Working through a 75-residue minibinder against a TlpA-family disulfide reductase, one mutation at a time

Target, TlpA family protein disulfide reductase from Betaproteobacteria (possibly one domain of it): MPMRRLMLHRIGKIALIAASGRPLSMPVFAQPSGQEPMAGPVWRLGDLVEFPPLKRIDGSEISWPSYRGKVLIIVFWASWCPFCAQQNPLLDRFYRTHQSRGLAMVSLSVDKTAELAQQYIAKHGYRFEVAHAPPRWQAIFRQRKGLPQLFLFDRAGVLRQIELREMLEDDVDALSRYL
Starting binder: DDDDEEEFRRMQDRIYQKARRALPPRDQRLLDRLKDSSGFLSEENIIEFFRIVKERASERIYRQAQREFYDFMDQ

The two are predicted to dock like this:
């Protein structure tokens, strides 16, 4: 079994971490039928959600009330994810272009450590908000659907769009229709 | 385990060869430089592989490689 352990270290640094959904010990998804308005870890189109507490990578608290009235984009990514590497520059340009129109963007790294996320952001200098996803936030991330993942809430706080996996430039640009 | 590593190497080789065949020799040489001495793509070089393929090959070729990568990871 030494090779299995070595394989998890080597491959998990690139892709298996995301695919395996390392937090497989996530809370049980005992979800009722999709037609019921039940509390749970899965965000659905049309939901009004309560955002768990979140700290930026600099340690400051995110104030969710400060985003009231804005379009809010939540993005899950990882520094080792090749498709996140393609999408993040597009999201940064989109954020910089539209921030003054009432756009908020909060990205959550699912890297093993906050230091990995900090190193990545320092290297790239993205302007959107960055956090390292704590356990409550990782429970929201859809572990078995890969990376990146994007959730867009309109100005009324309603979840309007869910993107699982990489968006192309035109897909990102089209998000402006909610502004 | 040994089966998982071998499967990962086979998947990596499949996406590599399909993308390589779709590129002219100059771009093939760019891809060939990404392999280490064991013929394996490191984490950094997998990121660079997908960047090169997206930039230099068709969207269809990129999406085929991406789908195989996702399928191995979680499907």

TlpA-family proteins are thioredoxin-like, and the site here includes P82 and F83 of the target's C81-P82-F83-C84 motif. Around them lie W80, a helix presenting M3, L6, M7 and R10, a loop running through G146, L147 and P148, and the stretch R165, E166 and L168. So the binder faces a largely hydrophobic surface with a few charges set into it.

The starting binder covers this with three helices. On helix 1, D4 sits against target M7. On helix 3, E43 meets W80, I47 and F50 cover P82 (F50 also reaches F83), and R51 and K54 lie along Q86, with K54 also salt-bridged to E166. On helix 4, Y62 and Q66 hydrogen-bond to E166, R63 covers L168, F69 sits on P82 and F83, and Y70 contacts F83 and R165 while its side chain hydrogen-bonds to the backbone of L147.

Everything below is computed: a structure prediction model supplies the poses, and its judgment of the interface, not a lab assay, decides whether each design counts as better or worse. Whether any of these proteins really binds is unknown. Each design carries one mutation and is compared with the current lead, which at first is the starting binder.

The first mutation is F69→L on helix 4, where the phenylalanine lies against target P82 and F83. The predicted effect is strongly negative, and the current lead stays. The model no longer settles on a pose it trusts, so there are no new contacts to read. Leucine is still hydrophobic but has no aromatic ring, which is probably what this spot misses.

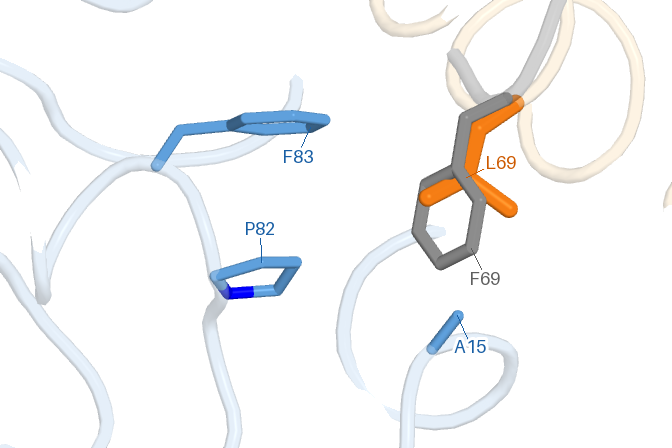
Close-up of F69→L, with the old side chain in gray, the new one in orange and target residues A15, P82 and F83 in blue. The close-ups each come from a single predicted structure, whose polar contacts are dashed; the text goes by what most predictions agree on, which may be fewer bonds.

Next is E6→Y on helix 1. E6 has no steady contact with the target. Predicted affinity falls sharply, so the starting binder remains the current lead. Again the binder cannot be placed with confidence. Since E6 wasn't touching anything on the target, the contacts don't explain the size of the drop.

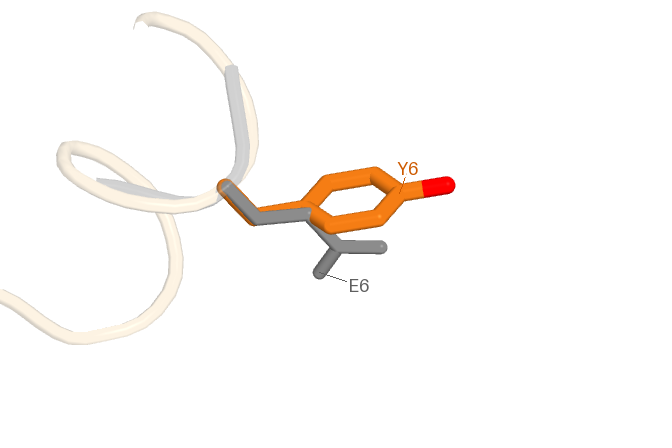
Close-up of E6→Y; no target residue is close enough to be drawn.

Y70→E replaces the helix 4 tyrosine that touches F83 and R165 and hydrogen-bonds to the L147 backbone. The predicted effect is negative, and the mutation is not kept. E70 still reaches F83 and gains a salt bridge with R165, and binder I46 picks up P82 as the pose shifts, but the hydrogen bond to L147 is gone. The new charge pairing apparently doesn't make up for losing the aromatic ring and that bond.

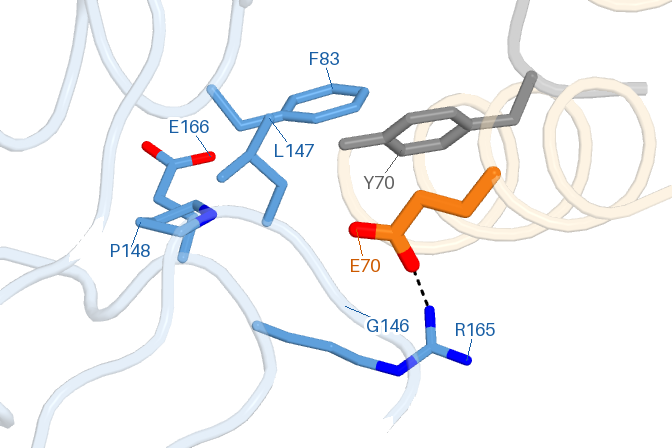
Close-up of Y70→E, with target residues F83, G146, L147, P148, R165 and E166 drawn.

R63→N shortens a helix 4 side chain that lies over target L168. Predicted affinity falls a long way, and the current lead is unchanged. No reliable pose comes back. Asparagine is much shorter and has little hydrophobic surface to offer a leucine, which may be why it does badly here.

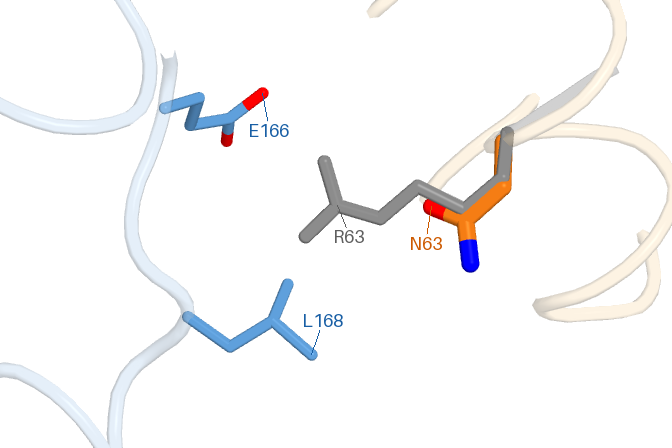
Close-up of R63→N, with target residues E166 and L168 drawn.

Y70→D returns to the tyrosine over F83 and R165, this time with the shorter acid. Here too the predicted effect is negative, and the starting binder stays in front. D70 keeps contact with F83 and forms a salt bridge with R165, while binder R63 gains a hydrogen bond to the backbone of E166 in a shifted pose. As with glutamate, the likely cost is the lost ring and the lost hydrogen bond to L147.

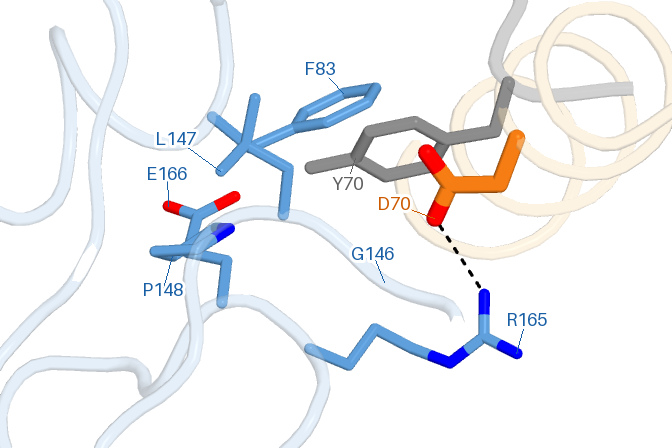
Close-up of Y70→D, with target residues F83, G146, L147, P148, R165 and E166 drawn.

D4→L changes the helix 1 aspartate that sits against target M7. The predicted effect is positive, and this design becomes the current lead. L4 itself only grazes L6. The clearer gains are elsewhere: binder F8 now covers M7, Y70 adds G146, and D74 forms a salt bridge with R165. Removing a negative charge from beside hydrophobic residues probably helps, though L4's own contact is slight.

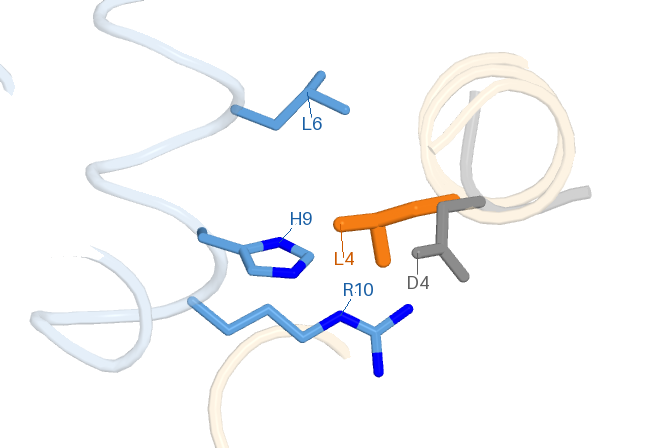
Close-up of D4→L, with target residues L6, H9 and R10 drawn.

D1→S is made on that new lead, at the binder's first residue, which has no steady contact with the target. Predicted affinity drops heavily, so the lead with L4 stays. S1 brushes R10 and R22 of the target and L4 moves onto M7, but F69 and M73 lose M7 and D74 loses its salt bridge with R165. Serine gives up a negative charge near two target arginines, which may matter, but D1 had no firm contact to lose, so the cause stays open.

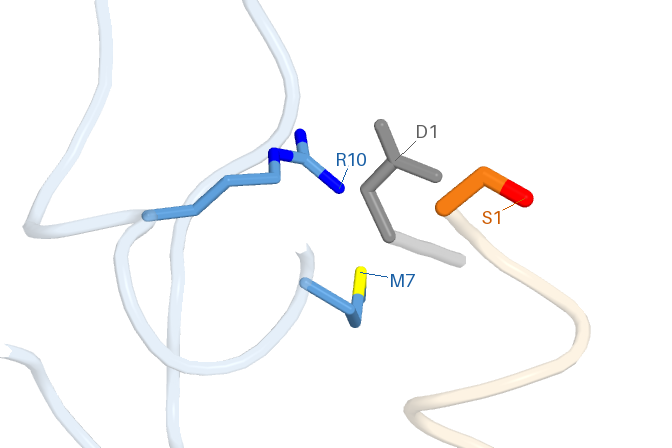
Close-up of D1→S, with target residues M7 and R10 drawn.

F8→Y adds a hydroxyl to the helix 1 phenylalanine that, in the current lead, lies against M3, L6 and M7. The predicted effect is strongly negative, and the mutation is dropped. The model gives no dependable pose. The ring is still there, so the likely problem is a polar group placed among purely hydrophobic neighbors.

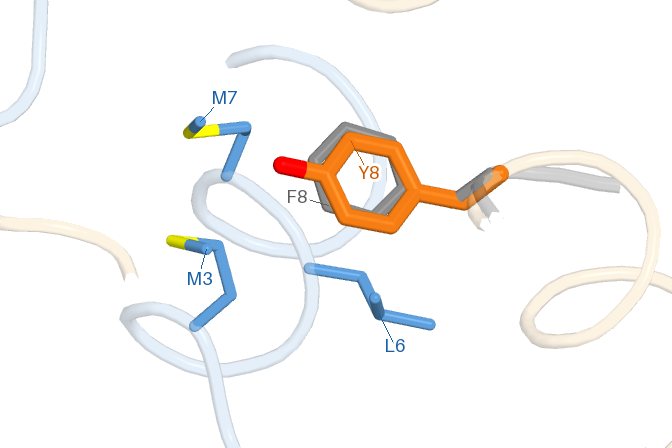
Close-up of F8→Y, with target residues M3, L6 and M7 drawn.

E59→L is on helix 4, where the glutamate only brushes target L168. Predicted affinity rises, and the current lead now carries both L4 and L59. L59 rests firmly on L168, a hydrophobic side chain meeting another, which is the probable reason for the gain. It comes even though D74 loses its salt bridge with R165.

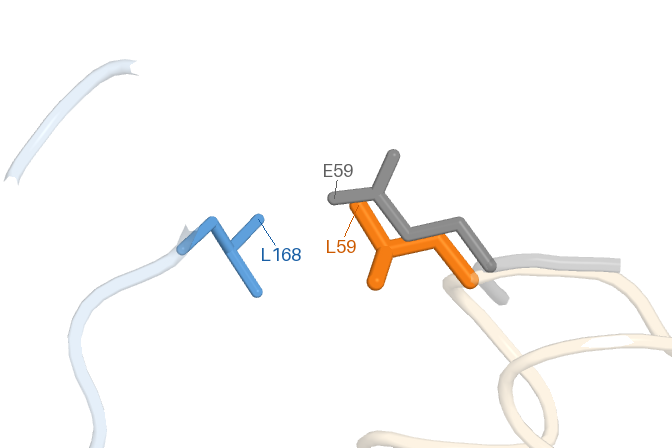
Close-up of E59→L, with target residue L168 drawn.

K35→L sits in a loop, and K35 has no steady contact with the target. The predicted effect is negative, so the lead with L4 and L59 holds. L35 doesn't reach the target either. The pose shifts, though, and binder F8 and I46 both come off M3. The contacts show what is lost but not why a loop residue would cause it.

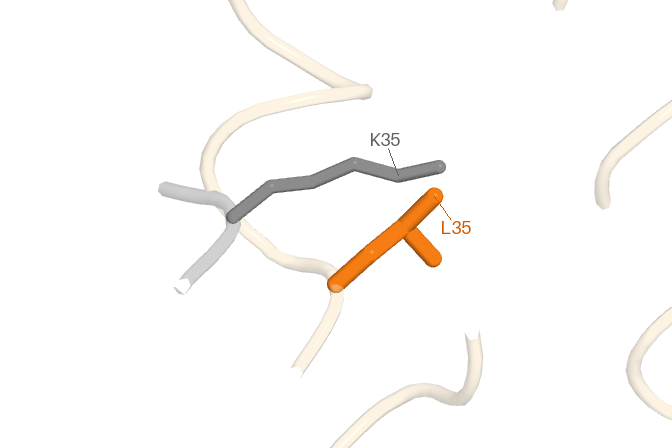
Close-up of K35→L; no target residue is close enough to be drawn.

Y62→L removes the helix 4 tyrosine that touches E166 and hydrogen-bonds to it. Predicted affinity falls steeply, and the lead is unchanged. There is no trustworthy pose to compare. Leucine cannot hydrogen-bond through its side chain, so E166 probably loses a polar partner.

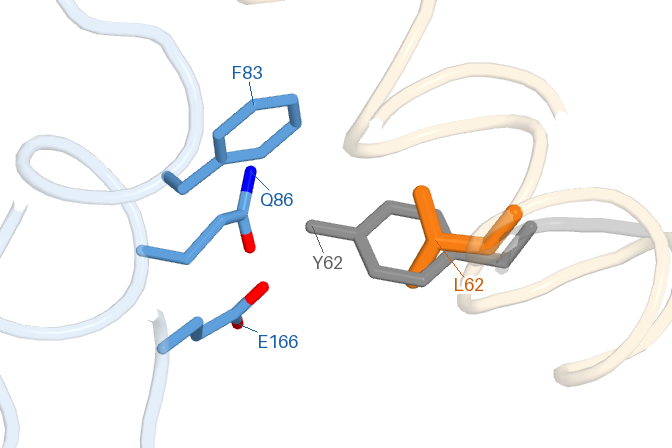
Close-up of Y62→L, with target residues F83, Q86 and E166 drawn.

L4→F revisits helix 1, where L4 in the current lead lies against R10. The predicted effect is negative, and leucine stays. F4 moves onto M7, while F8 and I46 lose M3 as the pose shifts. Phenylalanine is uncharged too, so its larger size is the likelier trouble.

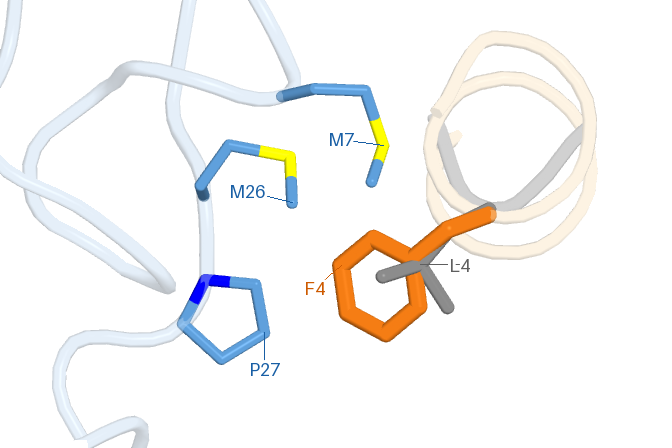
Close-up of L4→F, with target residues M7, M26 and P27 drawn.

S37→P is another loop mutation at a position without steady target contact. Predicted affinity falls, and the current lead stands. P37 doesn't touch the target either, yet the pose shifts. Proline restricts the backbone, which could disturb the loop, but the contacts themselves don't explain the result.

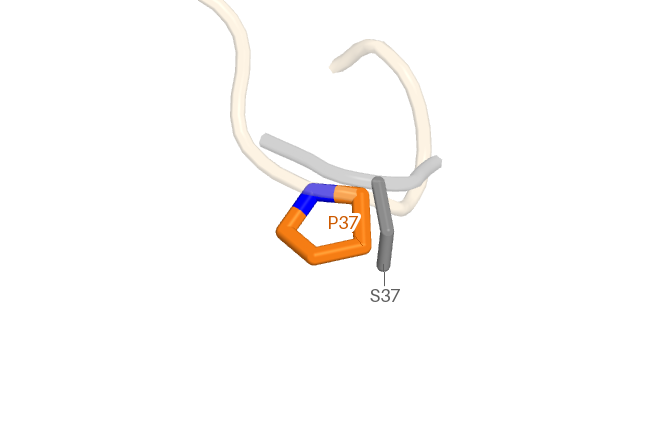
Close-up of S37→P; no target residue is close enough to be drawn.

F69→Y goes back to the phenylalanine on P82 and F83, this time keeping the ring and adding a hydroxyl. The predicted effect is negative, so F69 remains. Y69 still covers both residues, but the binder shifts: F8 moves to target L8 and I11, M73 gains L8, and F8, E43 and I46 all lose M3. The added polar group probably suits this hydrophobic spot poorly.

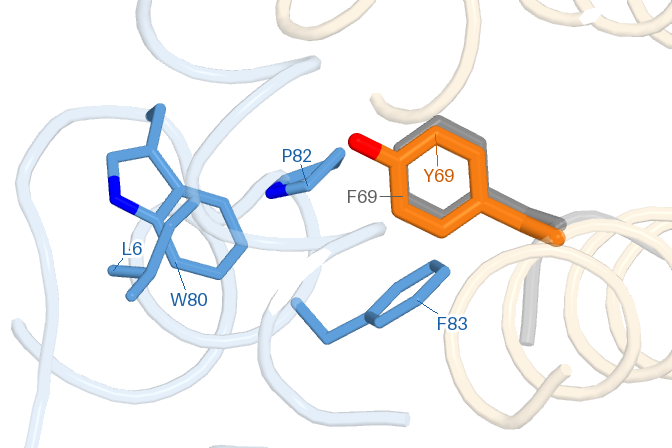
Close-up of F69→Y, with target residues L6, W80, P82 and F83 drawn.

E43→D keeps the charge but shortens the helix 3 side chain that touches M3 and W80. Predicted affinity goes down, and the current lead is kept. D43 only grazes R10, and I46 loses M3 in the shifted pose. With the charge unchanged, the shorter reach is the likely reason.

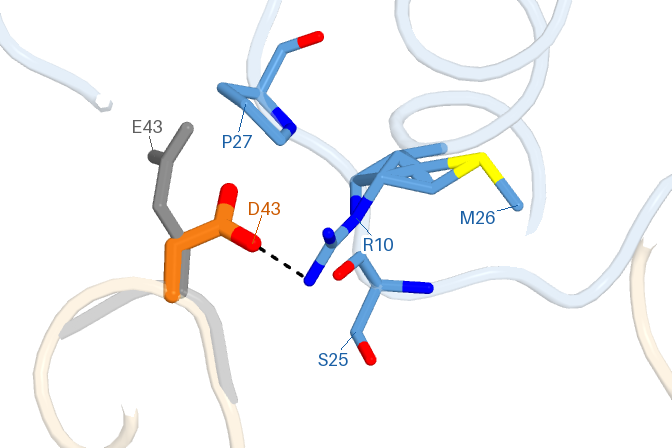
Close-up of E43→D, with target residues R10, S25, M26 and P27 drawn.

F50→W enlarges the helix 3 aromatic that lies on P82 and F83. The predicted effect is negative, and phenylalanine stays. W50 still covers both residues, but the pose shifts and F8 and I46 lose M3. The bulkier ring system may simply be too large here.

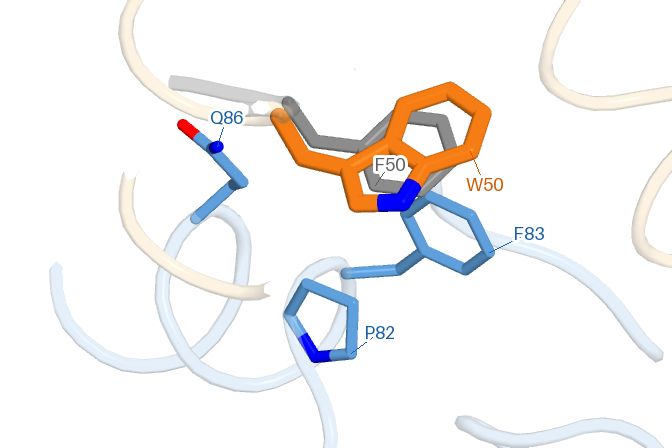
Close-up of F50→W, with target residues P82, F83 and Q86 drawn.

That leaves the lead with D4→L and E59→L as the overall best, predicted to be far better than the starting binder.

Final binder: DDDLEEEFRRMQDRIYQKARRALPPRDQRLLDRLKDSSGFLSEENIIEFFRIVKERASLRIYRQAQREFYDFMDQ

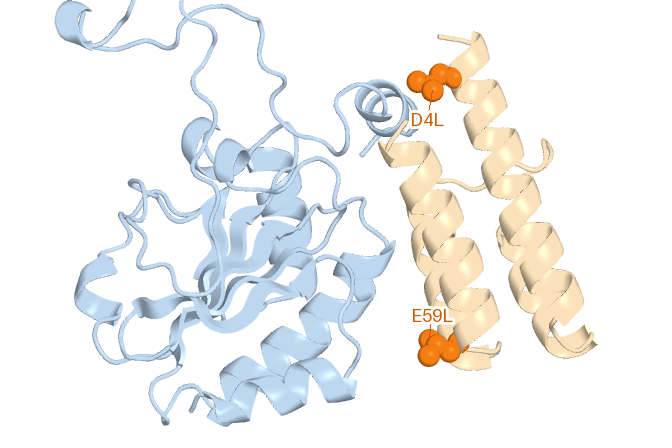
The whole final complex, with the target in pale blue, the binder in pale orange and the side chains that differ from the start shown as orange spheres.

So what does this target want? The predictions favor hydrophobic side chains of the right size over its hydrophobic patches. For P82 and F83, keep phenylalanine at 69 and 50: position 69 does badly with leucine or tyrosine, and 50 does worse with tryptophan. Against M3, L6 and M7, keep F8 free of a hydroxyl. Leucine is the best residue tried at 4, ahead of both aspartate and phenylalanine, and leucine at 59 suits L168.

The polar edge needs matching partners. Y62 serves E166 and shouldn't become leucine. Y70 combines a ring with a hydrogen bond to L147, and neither acid replaces it, even with a salt bridge to R165. E43 seems to need its full length. R63→N did badly too, though it was tried only before L59 was in place. I47, K54 and Q66 also make contacts in the final model, but they were never mutated, so their importance is untested.

Finally, be careful with residues that don't touch the target. Changes at D1, E6, K35 and S37 all lower predicted affinity, for reasons the contacts don't settle. Several of the weaker designs also lose the contacts of F8 and I46 with M3. That makes this corner worth watching, though it may be a consequence of the shifted pose rather than its cause.